Reshaping a minibinder for a Frankia anti-sigma factor antagonist

The target is a putative anti-sigma factor antagonist from Frankia, a partial sequence that may represent one domain. Its binding site is a largely nonpolar helical surface, bordered by arginines and loops.

Target sequence: MRGEIDLASVGALRSALFAAVRGGSPTVVVDLAEVDFLDALGLGALVAARTRARASGQRLVVIGARPLTYRLFALTNLAAPFDVRHH

Starting binder, 93 residues: QSKLQKLVLAFLDLMDQLANAPPEKYEKIAKKIVKTLKKIKKEIKKKEKESEDKKKVEELKAIFKMFTMQVEKLMKKIGLPPPTKTLKELKKF

Here is the predicted structure of the unmutated complex.
């Protein structure tokens, strides 16, 4: 459960994402419901995890993005690469 | 897959790389980041000329300015002198 993701906290996020990918599930679900804000480093960790997941035939899916986070995905055209869902 | 999407994905990947790279790789990755930011700015300017949704374009510009500020912040944190003039000019549309 995370409020803001920045340089100080992004390492923990990155480690958790990579561990989830190593778990091997066909779909890795990243729930952002408790995340107030992602900066470029947080987004970068998501991209790195997505790259690893795709190399193993897995999908990375983002759910629960709050309105401001969802708008960031939409404006940067990242909603499709991360299969961002609201319902 | 749009050109903007590809460039933003590349930029974010490079930011992750820089944050986790050994120091001998810093300058090479940082140069790629600046080059990618220039390409993103060019695509945003193209969308500004083509788009009927001025509010969406202004929001995209704000996100781009935030990205450039975060590049500068990361470079300072890891001890790499940021190209301050270049980054300042990138924020101007």
């Amino acid at each position: 459960m995370r409020g803001e993701i920045d340089l100080a906290s992004v390492g923990a996020l990155r480690s958790a994402l990579f561990a989830a990918v190593r778990g091997g599930s066909p779909t890795v679900v990243v729930d952002l419901a408790e995340v107030d804000f992602l900066d470029a480093l947080g987004l970068g960790a998501l991209v790195a995890a997505r790259t690893r997941a795709r190399a193993s035939g897995q999908r990375l899916v983002v759910i629960g993005a709050r309105p401001l986070t969802y708008r960031l995905f939409a404006l940067t055209n990242l909603a499709a690469p991360f299969d961002v869902r609201h319902h | 897959q749009s050109k903007l999407q590809k460039l933003v994905l590349a930029f974010l990947d490079l930011m992750d790389q820089l944050a986790n790279a050994p120091p001998e790789k810093y300058e090479k990755i940082a140069k790629k980041i600046v080059k990618t930011l220039k390409k993103i700015k060019k695509e945003i300017k193209k969308k500004e000329k083509e788009s009927e949704d001025k509010k969406k374009v202004e929001e995209l510009k704000a996100i781009f300015k935030m990205f450039t500020m975060q590049v500068e912040k990361l470079m300072k944190k890891i001890g790499l002198p940021p190209p301050t003039k270049t980054l300042k000019e990138l924020k101007k549309f």

The binder's first and third helices cover target Ala40, Leu43, Val47, Leu75 and Leu78, and form salt bridges with target Arg14 and Arg71. All structures and binding outcomes here are computed predictions, not measurements. Each candidate makes several swaps in the parent, the best binder so far.

What is the verdict on Leu12 to Ile, Asp16 to Gln, Lys56 to Arg and Phe67 to Ile?

Result: Unfavourable, with far weaker predicted binding. In the parent, Leu12 and Phe67 both rest on target Ala40 and Leu43, while Asp16 pairs with target Arg14. The candidate cannot be placed reliably, so disturbed packing and the lost charge are only plausible causes.

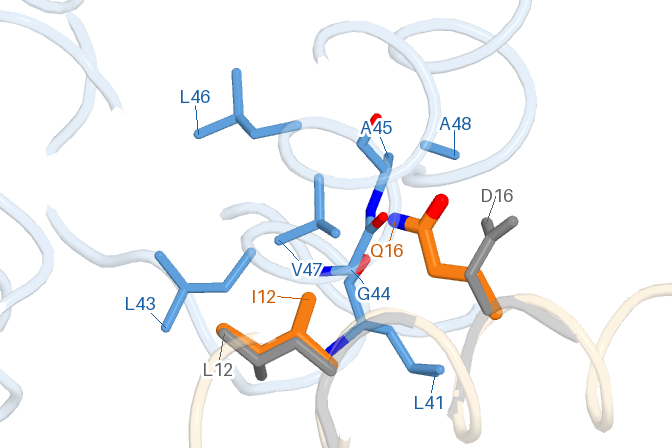
Asp16 to Gln and Leu12 to Ile, overlaid on the parent's pose near target Leu43, Gly44 and Val47, with old side chains gray, new ones orange and target residues blue. Dashes in these pictures mark polar contacts in a single prediction; the text follows the consensus of the predictions, so the two can differ.

A candidate introduces Ser2 to Asn, Leu4 to Phe, Asn20 to Ser and Phe67 to Leu. What happens to binding?

Result: Predicted binding drops sharply. Phe4 gains contact with target Thr76 and Asn77, but position 2 loses its hydrogen bond to that asparagine and position 20 leaves target Arg14. The smaller Leu67 only grazes target Ala40, probably leaving the centre underfilled.

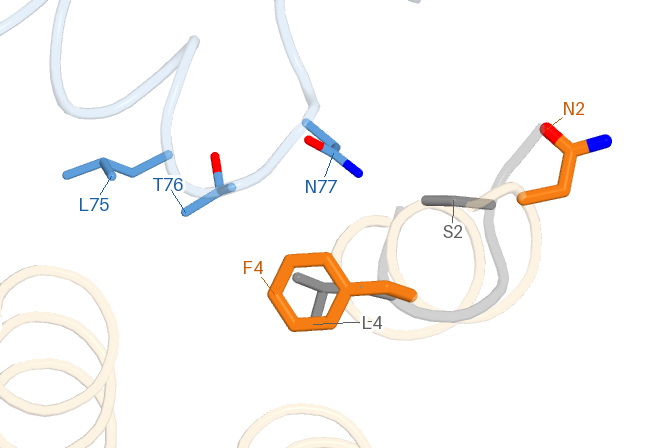
Leu4 to Phe and Ser2 to Asn beside target Leu75, Thr76 and Asn77.

How would Asp16 to Phe and Lys55 to Leu change the interaction?

Result: They are predicted to weaken it greatly. Phe16 touches more of the target, including Val10, Ala45 and Ala48, but cannot form the salt bridge to Arg14. Binder position 55 has no lasting contact either way, suggesting that extra nonpolar surface cannot replace the charge pair.

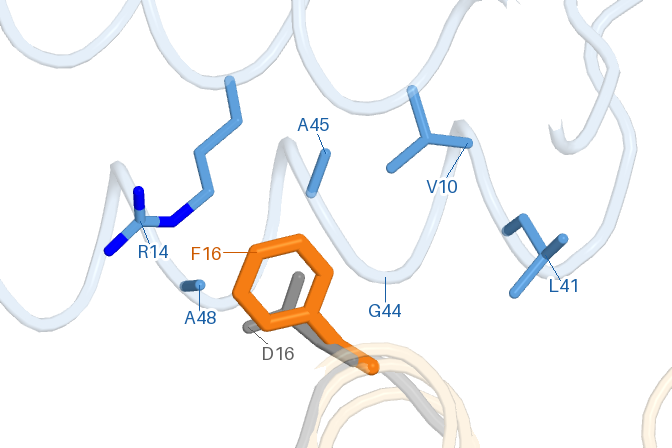
Asp16 to Phe among target Val10, Arg14, Gly44 and Ala48.

Suppose the swaps are Leu60 to Phe and Ile63 to Gly. Is that an upgrade?

Result: No, a large predicted downgrade. The parent's Ile63 nestles against target Leu72, Leu75 and Thr76, with binder Leu60 also on target Leu75. No dependable complex emerges, but glycine removes a packing side chain and may destabilise the helix.

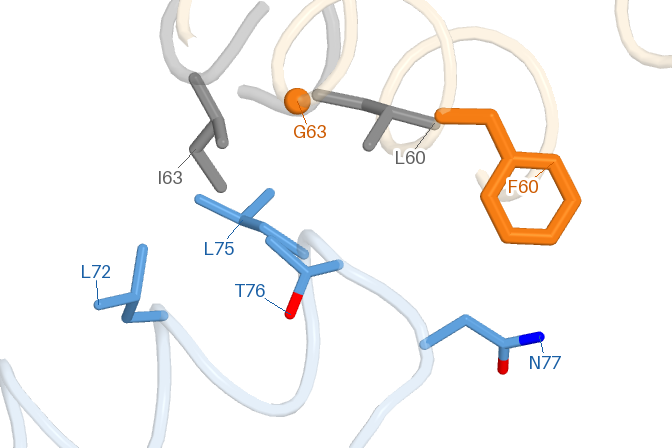
Ile63 to Gly and Leu60 to Phe near target Leu72, Leu75 and Thr76.

With Leu4 to Met and Phe67 to Met, would the binder lose its grip?

Result: Yes, its modelled grip loosens greatly. Position 4 stays peripheral, while Met67 gives up the ring's contacts with target Ala40 and Leu43. A flexible chain seems a poor substitute for a broad ring here.

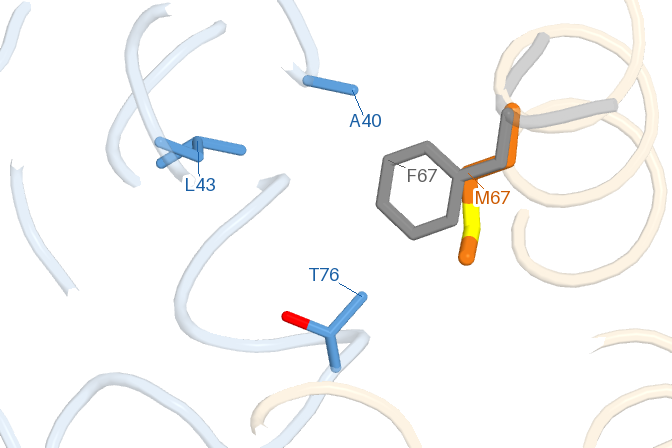
Phe67 to Met beside target Ala40, Leu43 and Thr76.

Do Gln5 to Ile and Phe67 to Tyr disrupt association?

Result: Yes, predicted association is severely disrupted. Ile5 cannot make glutamine's hydrogen bond to the backbone of target Asn77, and loses target Pro81. Tyr67 keeps target Ala40 but not Leu43, perhaps because its hydroxyl suits this nonpolar patch poorly.

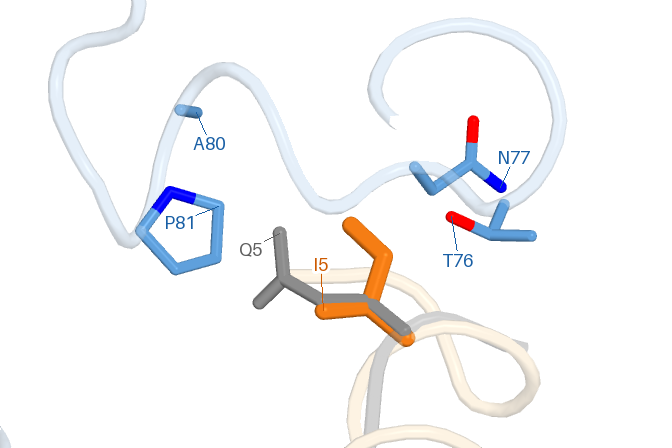
Gln5 to Ile near target Asn77 and Pro81.

What is the verdict on Gln5 to Asp and Leu12 to Asn?

Result: Unfavourable, with much weaker computed binding. The candidate's placement is uncertain, but Asn12 puts a polar amide where leucine covers target Ala40, Leu43 and Val47. The shorter Asp5 also cannot donate glutamine's hydrogen bond.

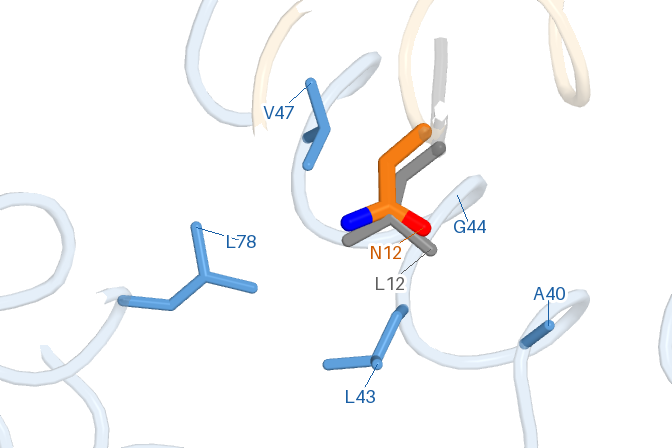
Leu12 to Asn facing target Ala40, Leu43 and Val47.

A candidate carries Leu9 to Ser and Asp16 to Asn. What happens to binding?

Result: Predicted binding falls steeply, and no trustworthy pose is found. Serine probably cannot replace leucine against target Leu78 and Pro81, while asparagine keeps aspartate's size without the charge that attracts target Arg14.

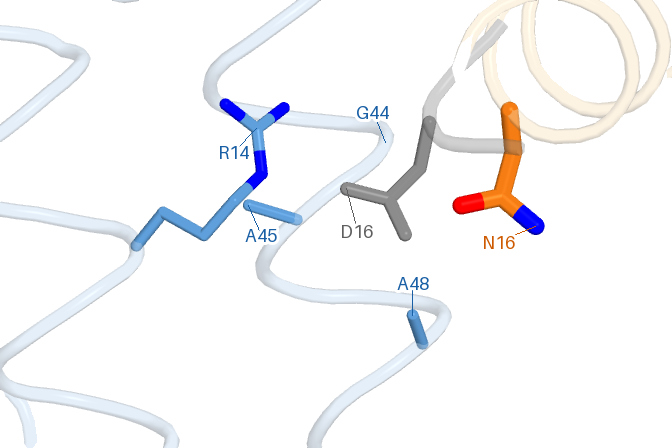
Asp16 to Asn near target Arg14 and Gly44.

How would Leu12 to Met and Leu74 to Gly change the interaction?

Result: They are expected to weaken it greatly. Glycine removes the side chain that meets target Leu41, and methionine may fit the central patch less snugly than leucine. Without a reliable complex, both explanations are tentative.

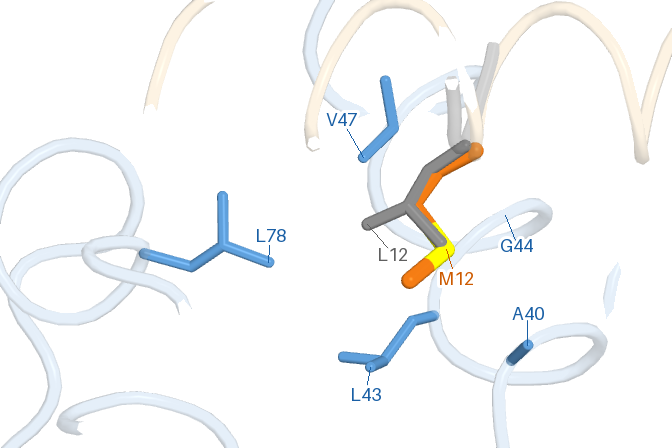
Leu12 to Met beside target Ala40, Leu43 and Val47.

Suppose the swaps are Gln5 to Tyr, Leu12 to Gln, Ile63 to Phe and Met66 to Phe. Is that an upgrade?

Result: No, a major predicted downgrade, with no convincing bound arrangement. Position 12 turns polar, and bulky rings may crowd places where the parent already meets target Asn77, Leu75 and Phe37.

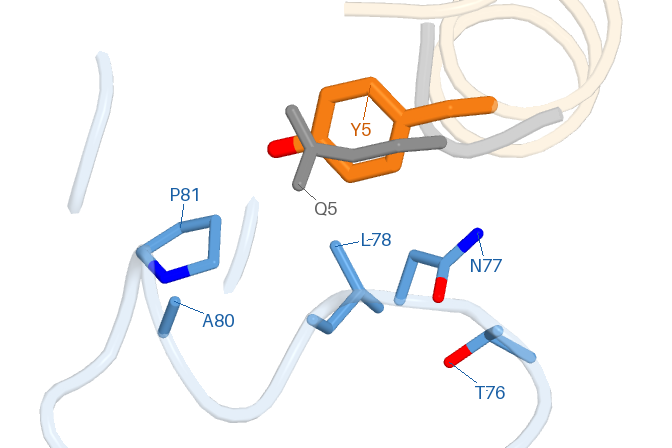
Gln5 to Tyr near target Asn77, Leu78 and Pro81.

With Asp13 to Leu and Gln70 to Val, would the binder lose its grip?

Result: No, its modelled grip stays about the same. Leu13 settles against target Val47 and Ala48, and Val70 adds target Leu41 but forfeits the hydrogen bond to the backbone of target Ala40. Gains and losses appear to cancel, and the parent stays.

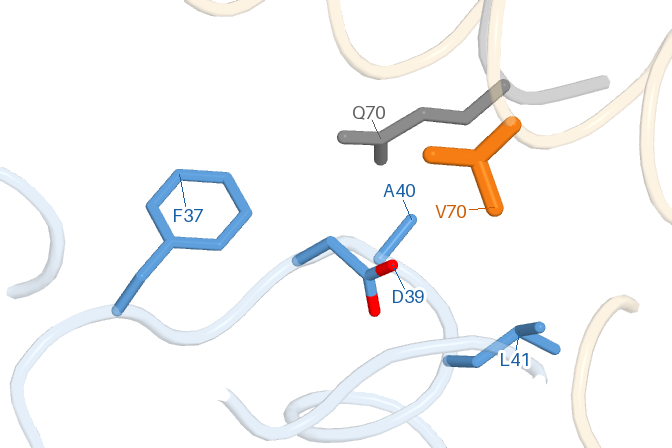
Gln70 to Val beside target Asp39, Ala40 and Leu41.

Do Ser2 to Asn and Leu60 to Ile disrupt association?

Result: No, predicted association is essentially unaffected. Ile60 preserves the contact with target Leu75, and the lost hydrogen bond from Ser2 to target Asn77 seems dispensable. The starting binder remains the parent.

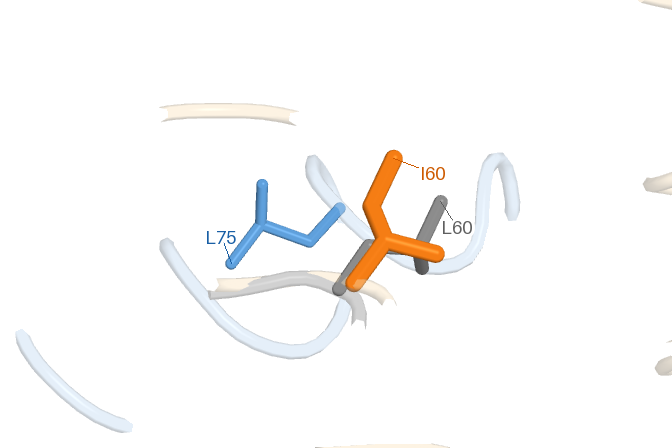
Leu60 to Ile beside target Leu75.

What is the verdict on Leu9 to Met and Lys56 to Ala?

Result: Favourable: predicted binding improves, and both swaps are carried forward. The longer Met9 keeps target Leu78 and Pro81 and also reaches Arg50, while Ala56 largely withdraws from target Leu75. Methionine's reach may help, as may removing a positive charge near target Arg71.

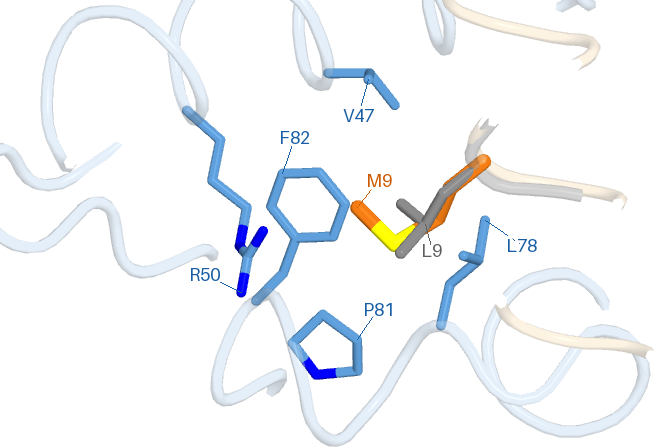
Leu9 to Met among target Arg50, Leu78 and Pro81.

A candidate introduces Leu4 to Phe, Phe11 to Trp, Leu60 to Ala and Met66 to Ile. What happens to binding?

Result: Predicted binding falls far below the new parent's. Phe4 and Trp11 meet target Asn77 and Ala40 respectively, but Ala60 loses target Leu75 and Ile66 loses target Phe37. Added bulk on the first helix apparently fails to offset losses on the third.

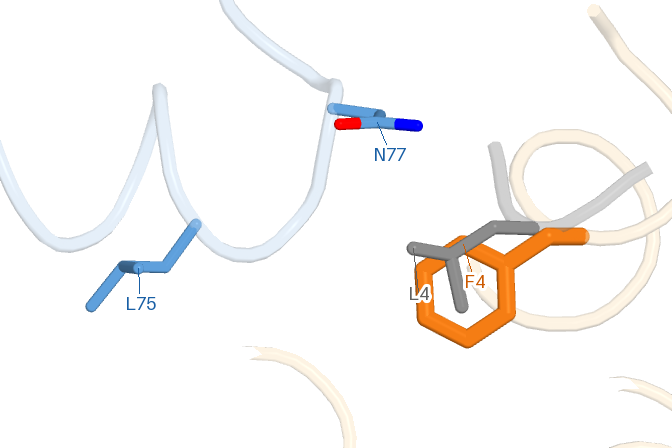
Leu4 to Phe near target Leu75 and Asn77.

How would Leu12 to Phe and Asp16 to Glu change the interaction?

Result: They are predicted to weaken it greatly. Their own contacts do not explain this, since both keep their partners, salt bridge included. The larger side chains may shift the binder, as its Asn20, Ile63 and Phe67 lose target Arg14, Thr76 and Ala40 respectively.

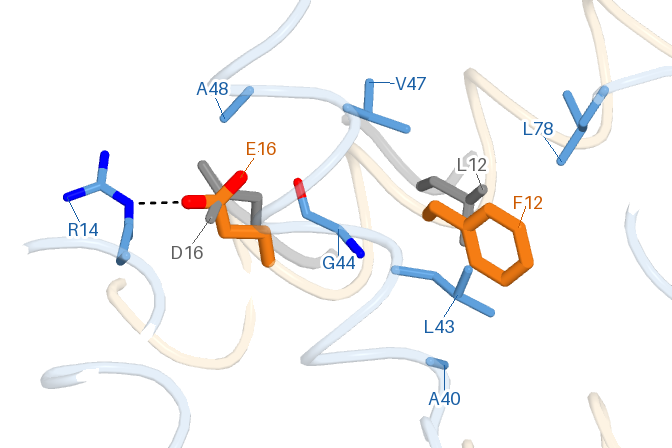
Leu12 to Phe and Asp16 to Glu near target Arg14, Leu43 and Val47.

Suppose the swaps are Asp13 to Ala and Gln70 to Asn. Is that an upgrade?

Result: Yes, a predicted upgrade, and this candidate becomes the parent. Asn70 keeps the hydrogen bond to the backbone of target Ala40 with a shorter side chain, and binder Phe11 and Met15 now lie against that alanine too. Ala13, like the aspartate, only brushes target Val47, but it favours a helix and removes a charge beside nonpolar surface. Either swap could allow closer seating.

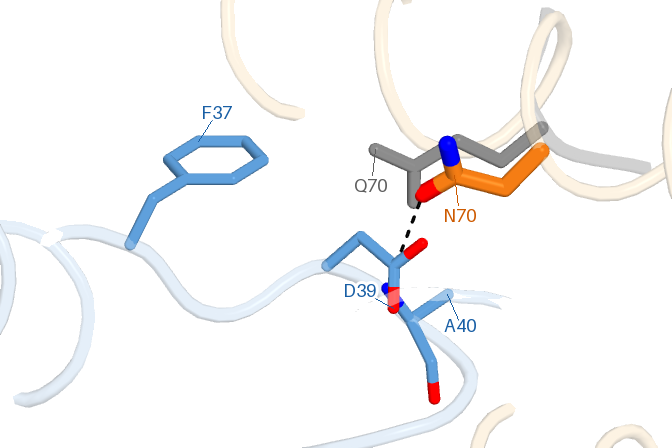
Gln70 to Asn beside target Phe37, Asp39 and Ala40.

With Ala62 to Gly, Phe67 to Trp, Lys73 to Ser and Lys77 to Ala, would the binder lose its grip?

Result: No, its modelled grip tightens, and all four swaps are kept. Trp67 retains target Ala40 and Leu43 and extends to Thr76. Ser73 trades contact with target Leu7 for target Glu4 and Ile5, hydrogen bonding to the latter's backbone. Ala77 still meets target Leu7, and Gly62 makes no lasting contact. The broader ring and the new hydrogen bond are plausible contributors, though neither is tested alone.

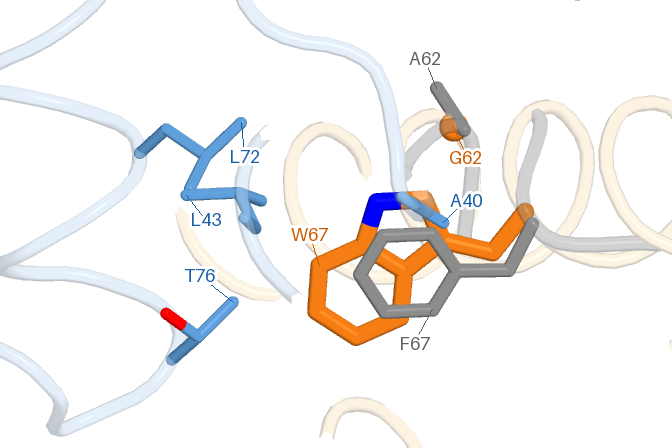
Phe67 to Trp and Ala62 to Gly, shown with target Ala40, Leu43, Leu72 and Thr76.

This candidate is the best overall, with far better predicted binding than the start. It carries Met9, Ala13, Ala56, Gly62, Trp67, Asn70, Ser73 and Ala77.

Final sequence: QSKLQKLVMAFLALMDQLANAPPEKYEKIAKKIVKTLKKIKKEIKKKEKESEDKKAVEELKGIFKMWTMNVESLMKAIGLPPPTKTLKELKKF

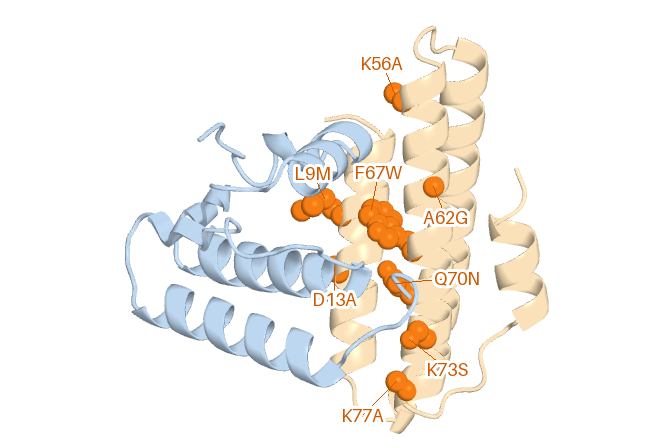
The whole final complex, with the target pale blue, the binder pale orange and side chains that differ from the start as orange spheres.

Because swaps always come in groups, the preferences of single positions are inferences. The predictions favour a fitted nonpolar centre: binder Leu12 over target Ala40, Leu43 and Val47, Trp or Phe at binder position 67 beside it, and binder Ile63 against target Leu72, Leu75 and Thr76. Around these, they favour long nonpolar side chains, with Met9 on target Leu78 and Pro81, Met66 on target Phe37 and Leu74 on target Leu41.

At the rim, the predictions favour acidic Asp16 and Glu59 opposite target Arg14 and Arg71, although Glu59 is never varied. They also favour polar groups that bond to the target's backbone: Gln5 to target Asn77, Ser73 to target Ile5, and Asn70 to target Arg2, Gly3 and Ala40. They argue against replacing binder Gln5, Leu12 or Asp16, putting tyrosine or a nonaromatic residue at 67, or cutting positions 63 and 74 back to glycine. Extra bulk is no sure gain when it costs existing packing or a salt bridge.